# Designing a nanobody against an OmpR/PhoB-type domain

Our target is an OmpR/PhoB-type domain-containing protein from Alphaproteobacteria, and the sequence may be just one domain of it. The binding site consists mostly of strands and loops. Our binder is a 122-residue nanobody.

Target sequence: MKPTAYYERRIVELETEVERLTQVAEADRGKRAPLEWGLTPAENAIVCRLAFRELASVESLRMAAGSKSNGTVRVQLHNAKRKLKPHGYTIRNIYGHGYTVSDRLKLKREICGA

Starting nanobody: QVQLVESGGGLVQAGGSLRLSCAASGRIDSNYVMGWFRQAPGKERDIVAAIFWSGGTAYYADSVKGRFTISRDNAKNTVYLQMNSLKPEDTAVYYCNAFNIDGGPGPEDGSWGQGTQVTVSS

Here is the predicted structure of the unmutated complex.
Amino acid sequence: MKPTAYYERRIVELETEVERLTQVAEADRGKRAPLEWGLTPAENAIVCRLAFRELASVESLRMAAGSKSNGTVRVQLHNAKRKLKPHGYTIRNIYGHGYTVSDRLKLKREICGA
Amino acid sequence: QVQLVESGGGLVQAGGSLRLSCAASGRIDSNYVMGWFRQAPGKERDIVAAIFWSGGTAYYADSVKGRFTISRDNAKNTVYLQMNSLKPEDTAVYYCNAFNIDGGPGPEDGSWGQGTQVTVSS
């Protein structure tokens, strides 16, 4: 196999995987919590991911938010928790394995573009 | 607050199976997570499996994945733990837990059953 043929095949494989991961990351595209809650775009993505799944891993939330690190996601989660509290929603880490939100079905109904 | 009553513990040979049941009294709503913890002598109480009451999403500790199955029956307000391929290391007191996601920091602030002994002989 020529070296260029190897790299061409590898590029196609990587492009295919990038497309798959992008579709997972953007699964909730267009969904938006009420604007008056003051969520940034990343925080909105996190809140929407939590609203449409009973349990979301930190990696799933990172992909939704488009964040480069789990540390950044944890800061975004902290800010989202603070902004949701006045509206009656609690975000919790469950057994160190992922995050969930209270009253998820009610929250889901407040999100536009569902 | 809910009250929890466990049953189904006992003595079983390694490789055997047991099914634990936990009946809840009181109101269980969509914010509840129910589950099973276990405590072996001289060890801390550890999570085994949990299930979200609303949608039924299940969580399993790594040590029991593929061997244990948690399930629920909403009509009976009951959670089950099917334990297959039991090992001596599974020997412990098994506790049912129910906690409300809004009701405190975690399972420690929820309701606990009395515990049921599971003993797995080699």

Numbering runs sequentially along each chain, without an antibody numbering scheme. All the structures and binding outcomes here are computed, not measured.

At the outset, the nanobody's CDR1 meets target S102 and D103, while CDR2 reaches E54, L55, Y95, H97 and T100. CDR3 lies across a stretch from target T90 to D103, and the framework also touches Y95. Every substitution is in the nanobody, and each candidate is made from the best design so far and compared with it.

## G104->E

We begin in CDR3 with G104->E, which ranks about level with the start. The glycine's backbone hydrogen-bonds to target R92, whereas the glutamate makes no lasting contact. Nanobody D109 gains a salt bridge to R92, but I101 loses its backbone bond there and P107 leaves target Y95. These changes may cancel out, and we keep the starting design.

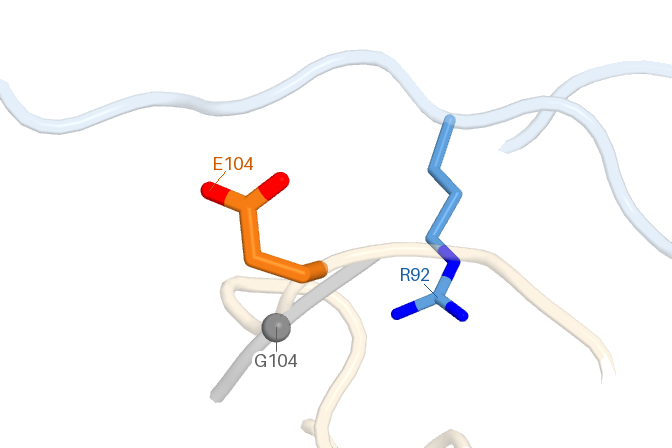
G104->E beside target R92, with the old side chain in gray, the new one in orange and target residues in blue. Only one of the repeated predictions is pictured each time, with dashes for its possible hydrogen bonds; only those that persist from model to model count as bonds in the text.

## G103->S

Next door, G103->S ranks higher. The glycine has no stable contact, while serine brushes target R92, and nanobody D102 now packs against target S102. So light a touch explains little, though serine may steady the loop by being less flexible than glycine. This becomes the best design so far.

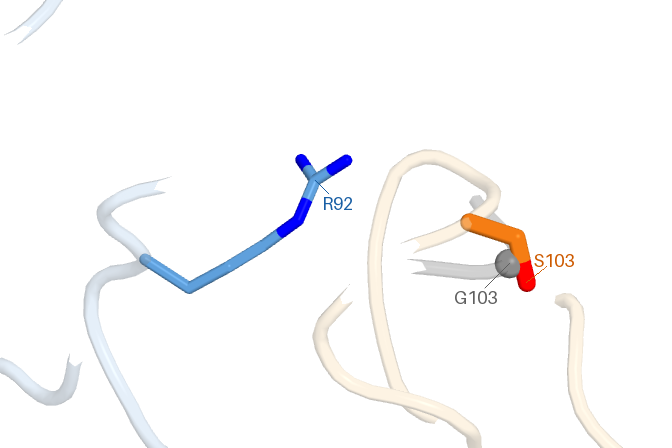
G103->S with target R92.

## D102->K and G104->E

Combining D102->K with G104->E in CDR3 is expected to enhance affinity. Nanobody D102 hydrogen-bonds to target T90 and S102, but sits near the like charge of target D103. Lysine forms a salt bridge with that aspartate and hydrogen-bonds to the backbone of target G88. Its own backbone bonds to R92, as does that of E104.

Turning repulsion into attraction is a plausible explanation, especially as G104->E made little difference earlier, but the lysine is never tested alone. We carry both forward.

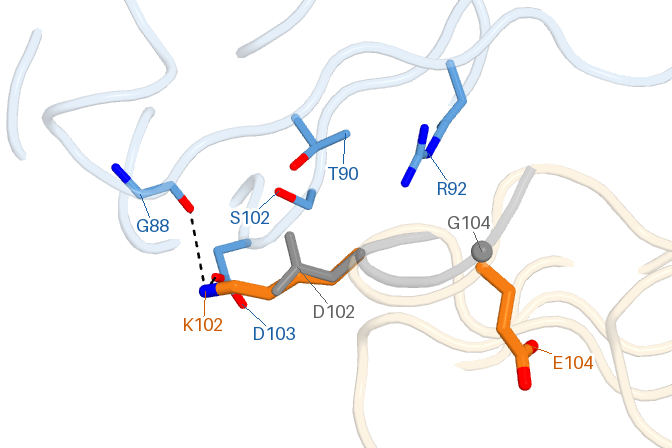
D102->K and G104->E with target G88, T90, R92, S102 and D103.

## A50->S

In CDR2, A50->S is computed to be strongly unfavorable. Alanine packs against target Y95, and with serine the complex has no reliable predicted arrangement. A hydroxyl pressed against an aromatic ring may lose its water without finding a replacement partner. Alanine stays.

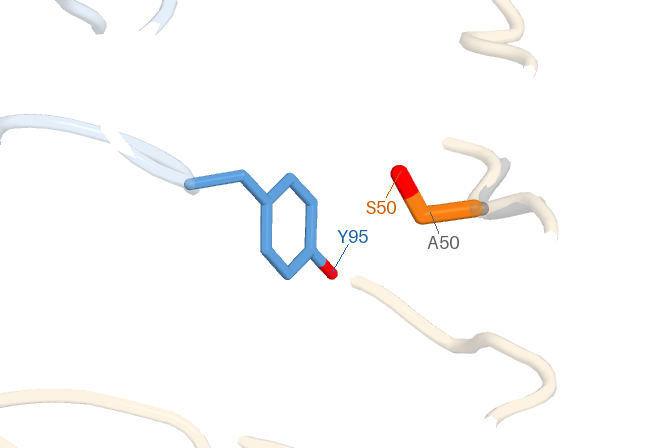
A50->S overlaid on the earlier design's pose, with target Y95.

## F52->L and F99->Y

The candidate with F52->L in CDR2 and F99->Y in CDR3 ranks far lower. F52 rests against target E54, L55 and T100, and F99 against I94. Leucine removes a broad ring, and tyrosine adds a hydroxyl near a nonpolar contact. Either could hurt, but the variant cannot be placed with confidence, so we set it aside without knowing which.

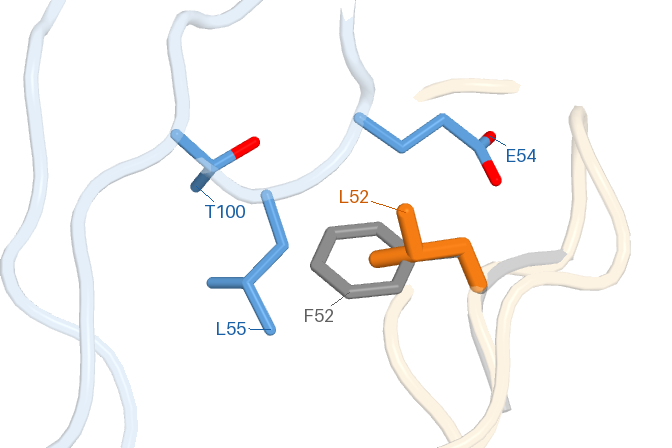
F52->L superimposed on the earlier design's pose, with target E54, L55 and T100.

## G55->H and F99->V

Pairing G55->H in CDR2 with F99->V is expected to reduce affinity sharply. G55 hydrogen-bonds through its backbone to target E54, perhaps in a shape that a larger residue cannot easily adopt. Valine, meanwhile, may be too short to reach target I94 as phenylalanine does. No dependable pose emerges to check either idea, and both substitutions are dropped.

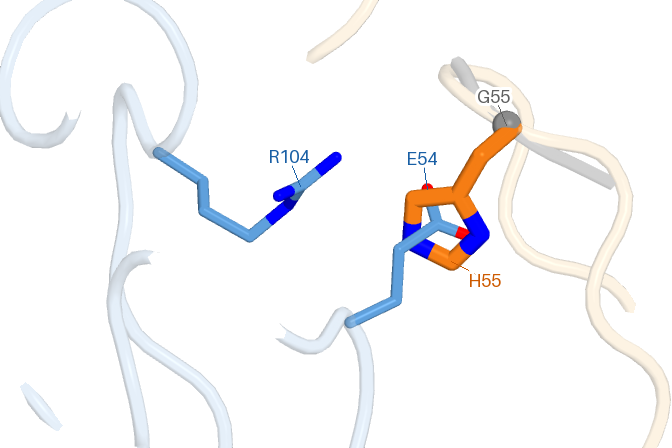
G55->H laid over the earlier design's pose, with target E54 and R104.

## S54->E and T57->I

Two CDR2 substitutions, S54->E and T57->I, together rank much lower. Nanobody S54 only grazes the target, whereas the new glutamate forms a salt bridge with target R104 and packs on L105. Isoleucine keeps threonine's packing and backbone bond to target E54, but cannot make its side-chain hydrogen bond. Nanobody K102 also loses its backbone bond to R92. The new salt bridge apparently fails to cover the costs, so we move on without this pair.

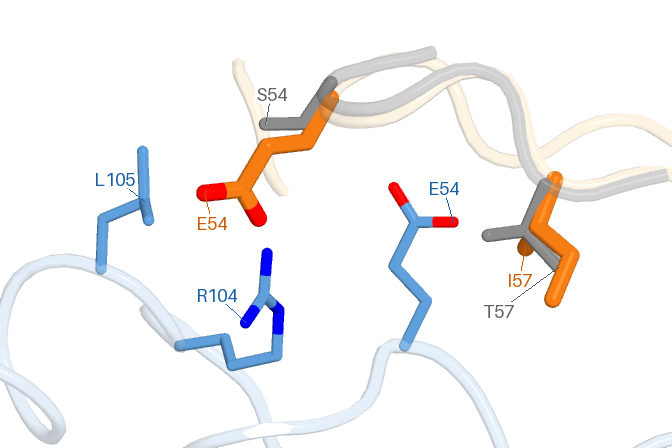
S54->E and T57->I with target E54, R104 and L105.

## F99->E

On its own, F99->E is computed to be highly unfavorable. The ring's packing on target I94 gives way to a salt bridge with R92. Some contacts form elsewhere, but nanobody I101 and K102 both lose their backbone bonds to R92. The glutamate may be drawing the arginine away from the loop while also giving up a hydrophobic contact. We keep phenylalanine.

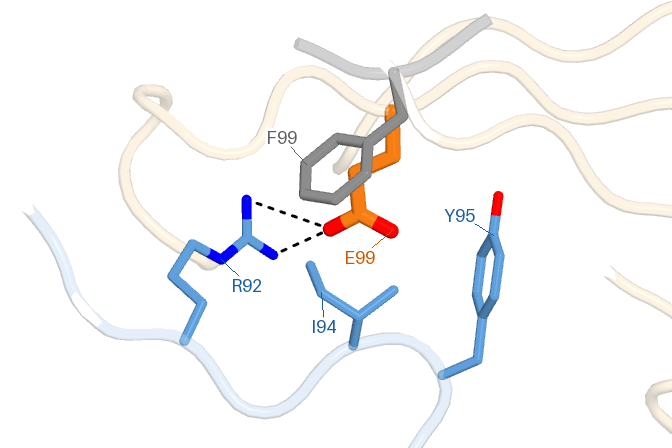
F99->E with target R92, I94 and Y95.

## I101->R and K102->D

With I101->R and K102->D in CDR3, the design ranks far lower. I101 packs against target R92, T100 and S102, so arginine would bring a positive charge close to R92. Aspartate would replace the salt bridge to target D103 with the original clash of charges. Both are only inferences, since the pose is uncertain, and neither substitution is kept.

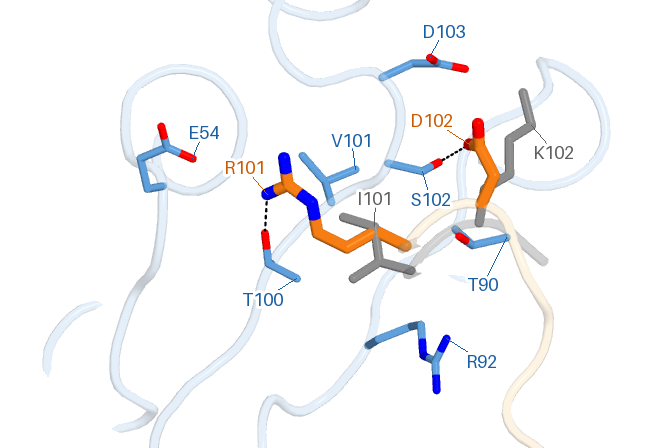
I101->R and K102->D overlaid on the earlier design's pose, with target residues including R92, T100, S102 and D103.

## T57->V

T57->V alone is expected to reduce affinity greatly. Valine has nearly threonine's shape, with a methyl in place of the hydroxyl. Yet where threonine packs against target E54 and bonds to it through both side chain and backbone, valine holds no steady contact. Nanobody Y59 also loses its hydrogen bond to target H97, and K102 its backbone bond to R92. This points to the hydroxyl as an anchor for CDR2, and threonine stays.

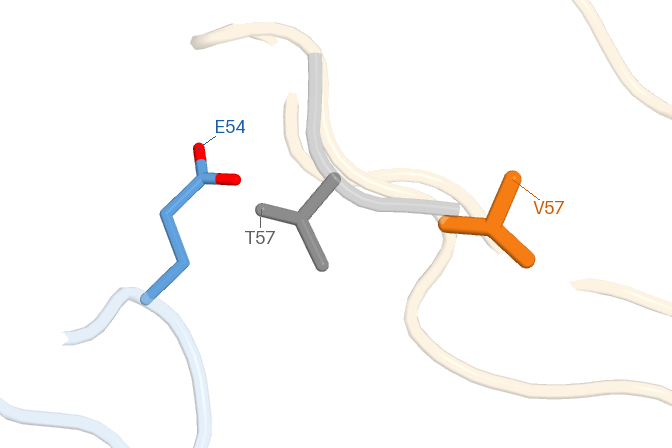
T57->V beside target E54.

## V33->F and G56->R

Now take V33->F in CDR1 with G56->R in CDR2, a candidate that ranks much lower. Valine only skims target Y95, while phenylalanine packs on I94. Arginine trades glycine's backbone bond to target E54 for a salt bridge. However, nanobody G55 and T57 lose their backbone bonds to E54 too. The added bulk at either position may disturb the loop's fit around that glutamate, and we discard the pair.

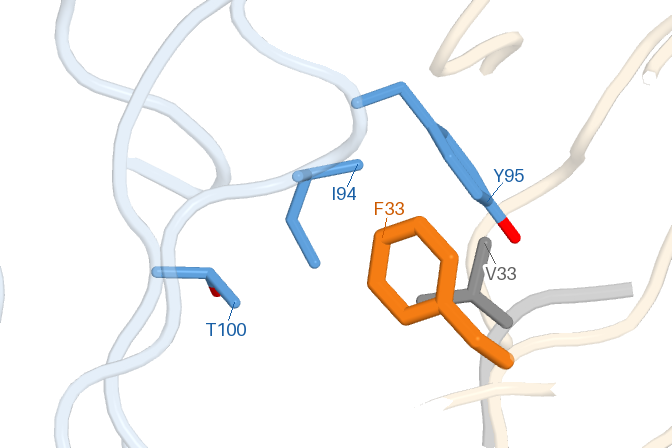
V33->F with target I94, Y95 and T100.

## V33->I and K102->N

The combination of V33->I and K102->N is computed to be very unfavorable. Isoleucine reaches target I94. Asparagine hydrogen-bonds to target T90 and S102, much as the original aspartate does, but gives up lysine's salt bridge to D103 and its bond to G88. Nanobody P107 also leaves Y95. The lost charge pair may matter, as may crowding at position 33. Neither substitution goes forward.

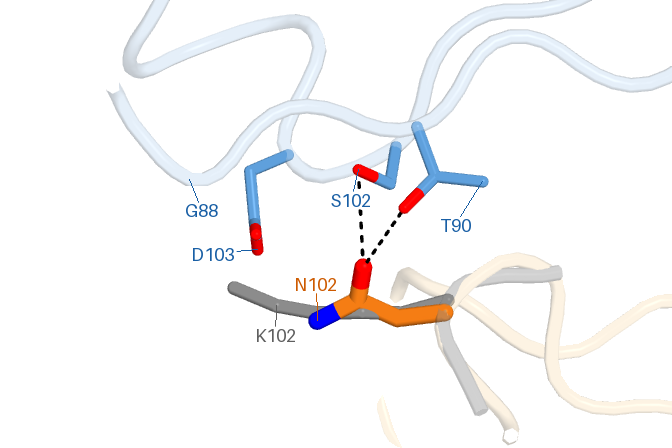
K102->N with target G88, T90, S102 and D103.

## N31->K and I101->L

Making N31->K in CDR1 together with I101->L is expected to reduce affinity substantially. N31 hydrogen-bonds to both the backbone and the side chain of target D103, an arrangement that a long lysine may not reproduce despite its opposite charge. Leucine branches differently from isoleucine, which could alter the packing on target R92, T100 and S102. With no trustworthy pose the cause remains open, and we keep both original residues.

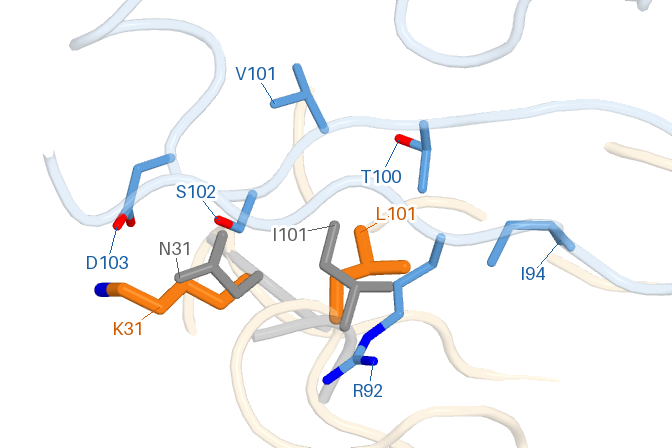
N31->K and I101->L superimposed on the earlier design's pose, with target residues including R92, T100, S102 and D103.

## S54->T and E104->I

S54->T with E104->I ranks lower. Threonine, like serine, has only a glancing contact with target E54, and it no longer touches L105. Isoleucine merely brushes target R92, and the backbone bonds to that arginine from nanobody positions 104 and 102 disappear. A looser hold on R92 could explain the decline, although the substitutions are not separated. Both are left behind.

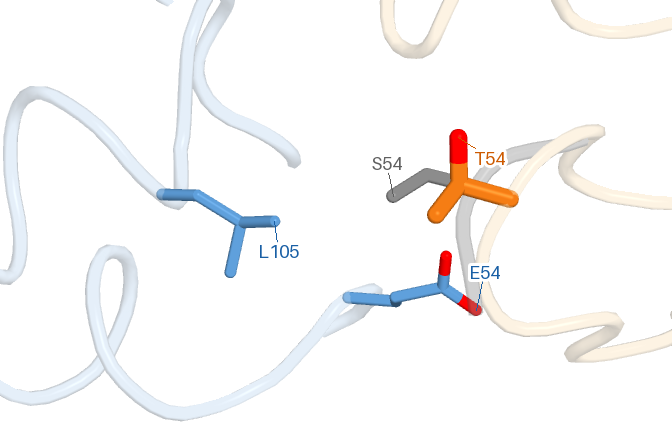
S54->T with target E54 and L55's fellow site residue L105.

## G56->L and T57->I

In CDR2, G56->L plus T57->I is computed to be unfavorable. Leucine loses glycine's backbone bond to target E54, and isoleucine packs on E54 and L55 without threonine's hydrogen bonds. Nanobody G55 lets go of E54 as well, but the backbones of W53 and S54 take hold of it. That rearrangement may be why the drop is milder than for the other candidates lacking T57. The best design so far is unchanged.

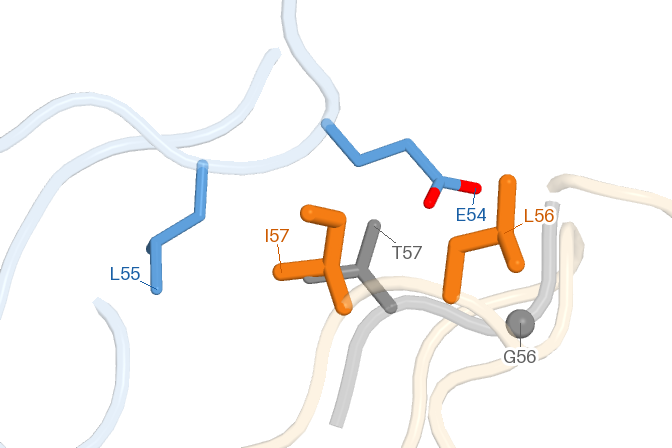
G56->L and T57->I with target E54 and L55.

## V33->L and S54->R

Putting V33->L together with S54->R gives a candidate that ranks far lower. Both original residues touch the target only lightly, valine at Y95 and serine at E54 and L105. Larger side chains may not fit, and arginine could be repelled by target R104. The pose is too uncertain to tell, and the pair is not kept.

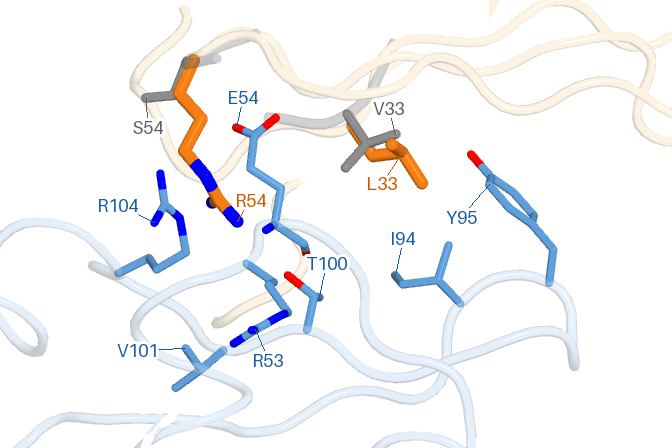
V33->L and S54->R laid over the earlier design's pose, with target residues including E54, I94, Y95 and R104.

## E104->D and P107->Y

In CDR3, E104->D with P107->Y is expected to enhance affinity. Aspartate keeps the backbone bond to target R92, and nanobody P105 gains one while K102 loses its own. Tyrosine packs against target Y95, as proline does, but offers a broader aromatic surface. Better packing or a better-seated loop could account for the gain, so neither substitution can take sole credit. We keep both.

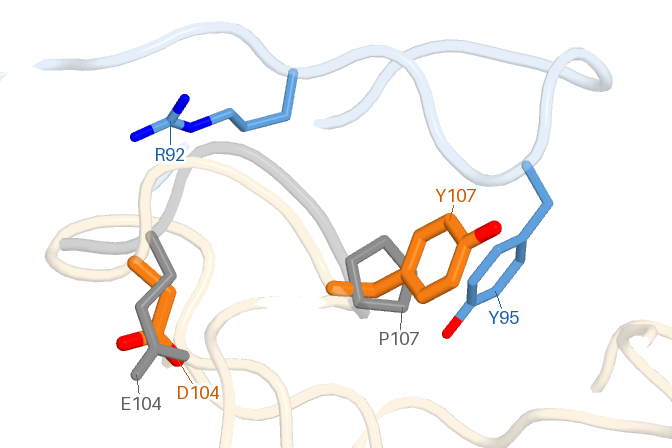
E104->D and P107->Y with target R92 and Y95.

## What this target wants from a binder

That candidate is the best overall, carrying D102->K, G103->S, G104->D and P107->Y relative to the start, all in CDR3. It ranks far higher than the starting nanobody, and its interface is predicted with confidence.

Final nanobody: QVQLVESGGGLVQAGGSLRLSCAASGRIDSNYVMGWFRQAPGKERDIVAAIFWSGGTAYYADSVKGRFTISRDNAKNTVYLQMNSLKPEDTAVYYCNAFNIKSDPGYEDGSWGQGTQVTVSS

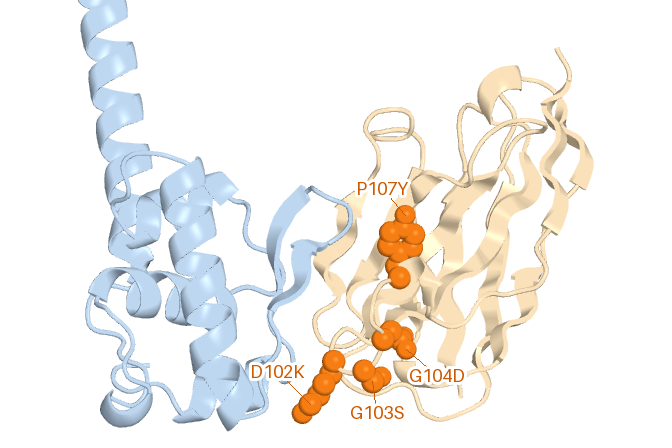
The final complex, with the target in pale blue, the nanobody in pale orange and side chains that differ from the start as orange spheres.

Around target E54, the predictions favor the backbone hydrogen bonds of nanobody G55, G56 and T57, along with the threonine's hydroxyl and the neighboring ring of F52. At target Y95, they favor a small nonpolar A50 within a patch formed by F37, I47, Y59 and Y107.

Target R92 appears best served by the CDR3 backbone, at I101, D104 and P105, with serine preferred to glycine at nanobody position 103 and phenylalanine to glutamate at 99. Beside target D103, the favored designs have the amide of N31 and the positive charge of K102.

The predictions argue against removing the hydroxyl at nanobody position 57 or adding one at 50. Larger residues at 33, 54, 55 and 56 also accompany lower ranks, though always alongside another substitution. And they give little support to a new salt bridge that comes at the expense of existing backbone hydrogen bonds.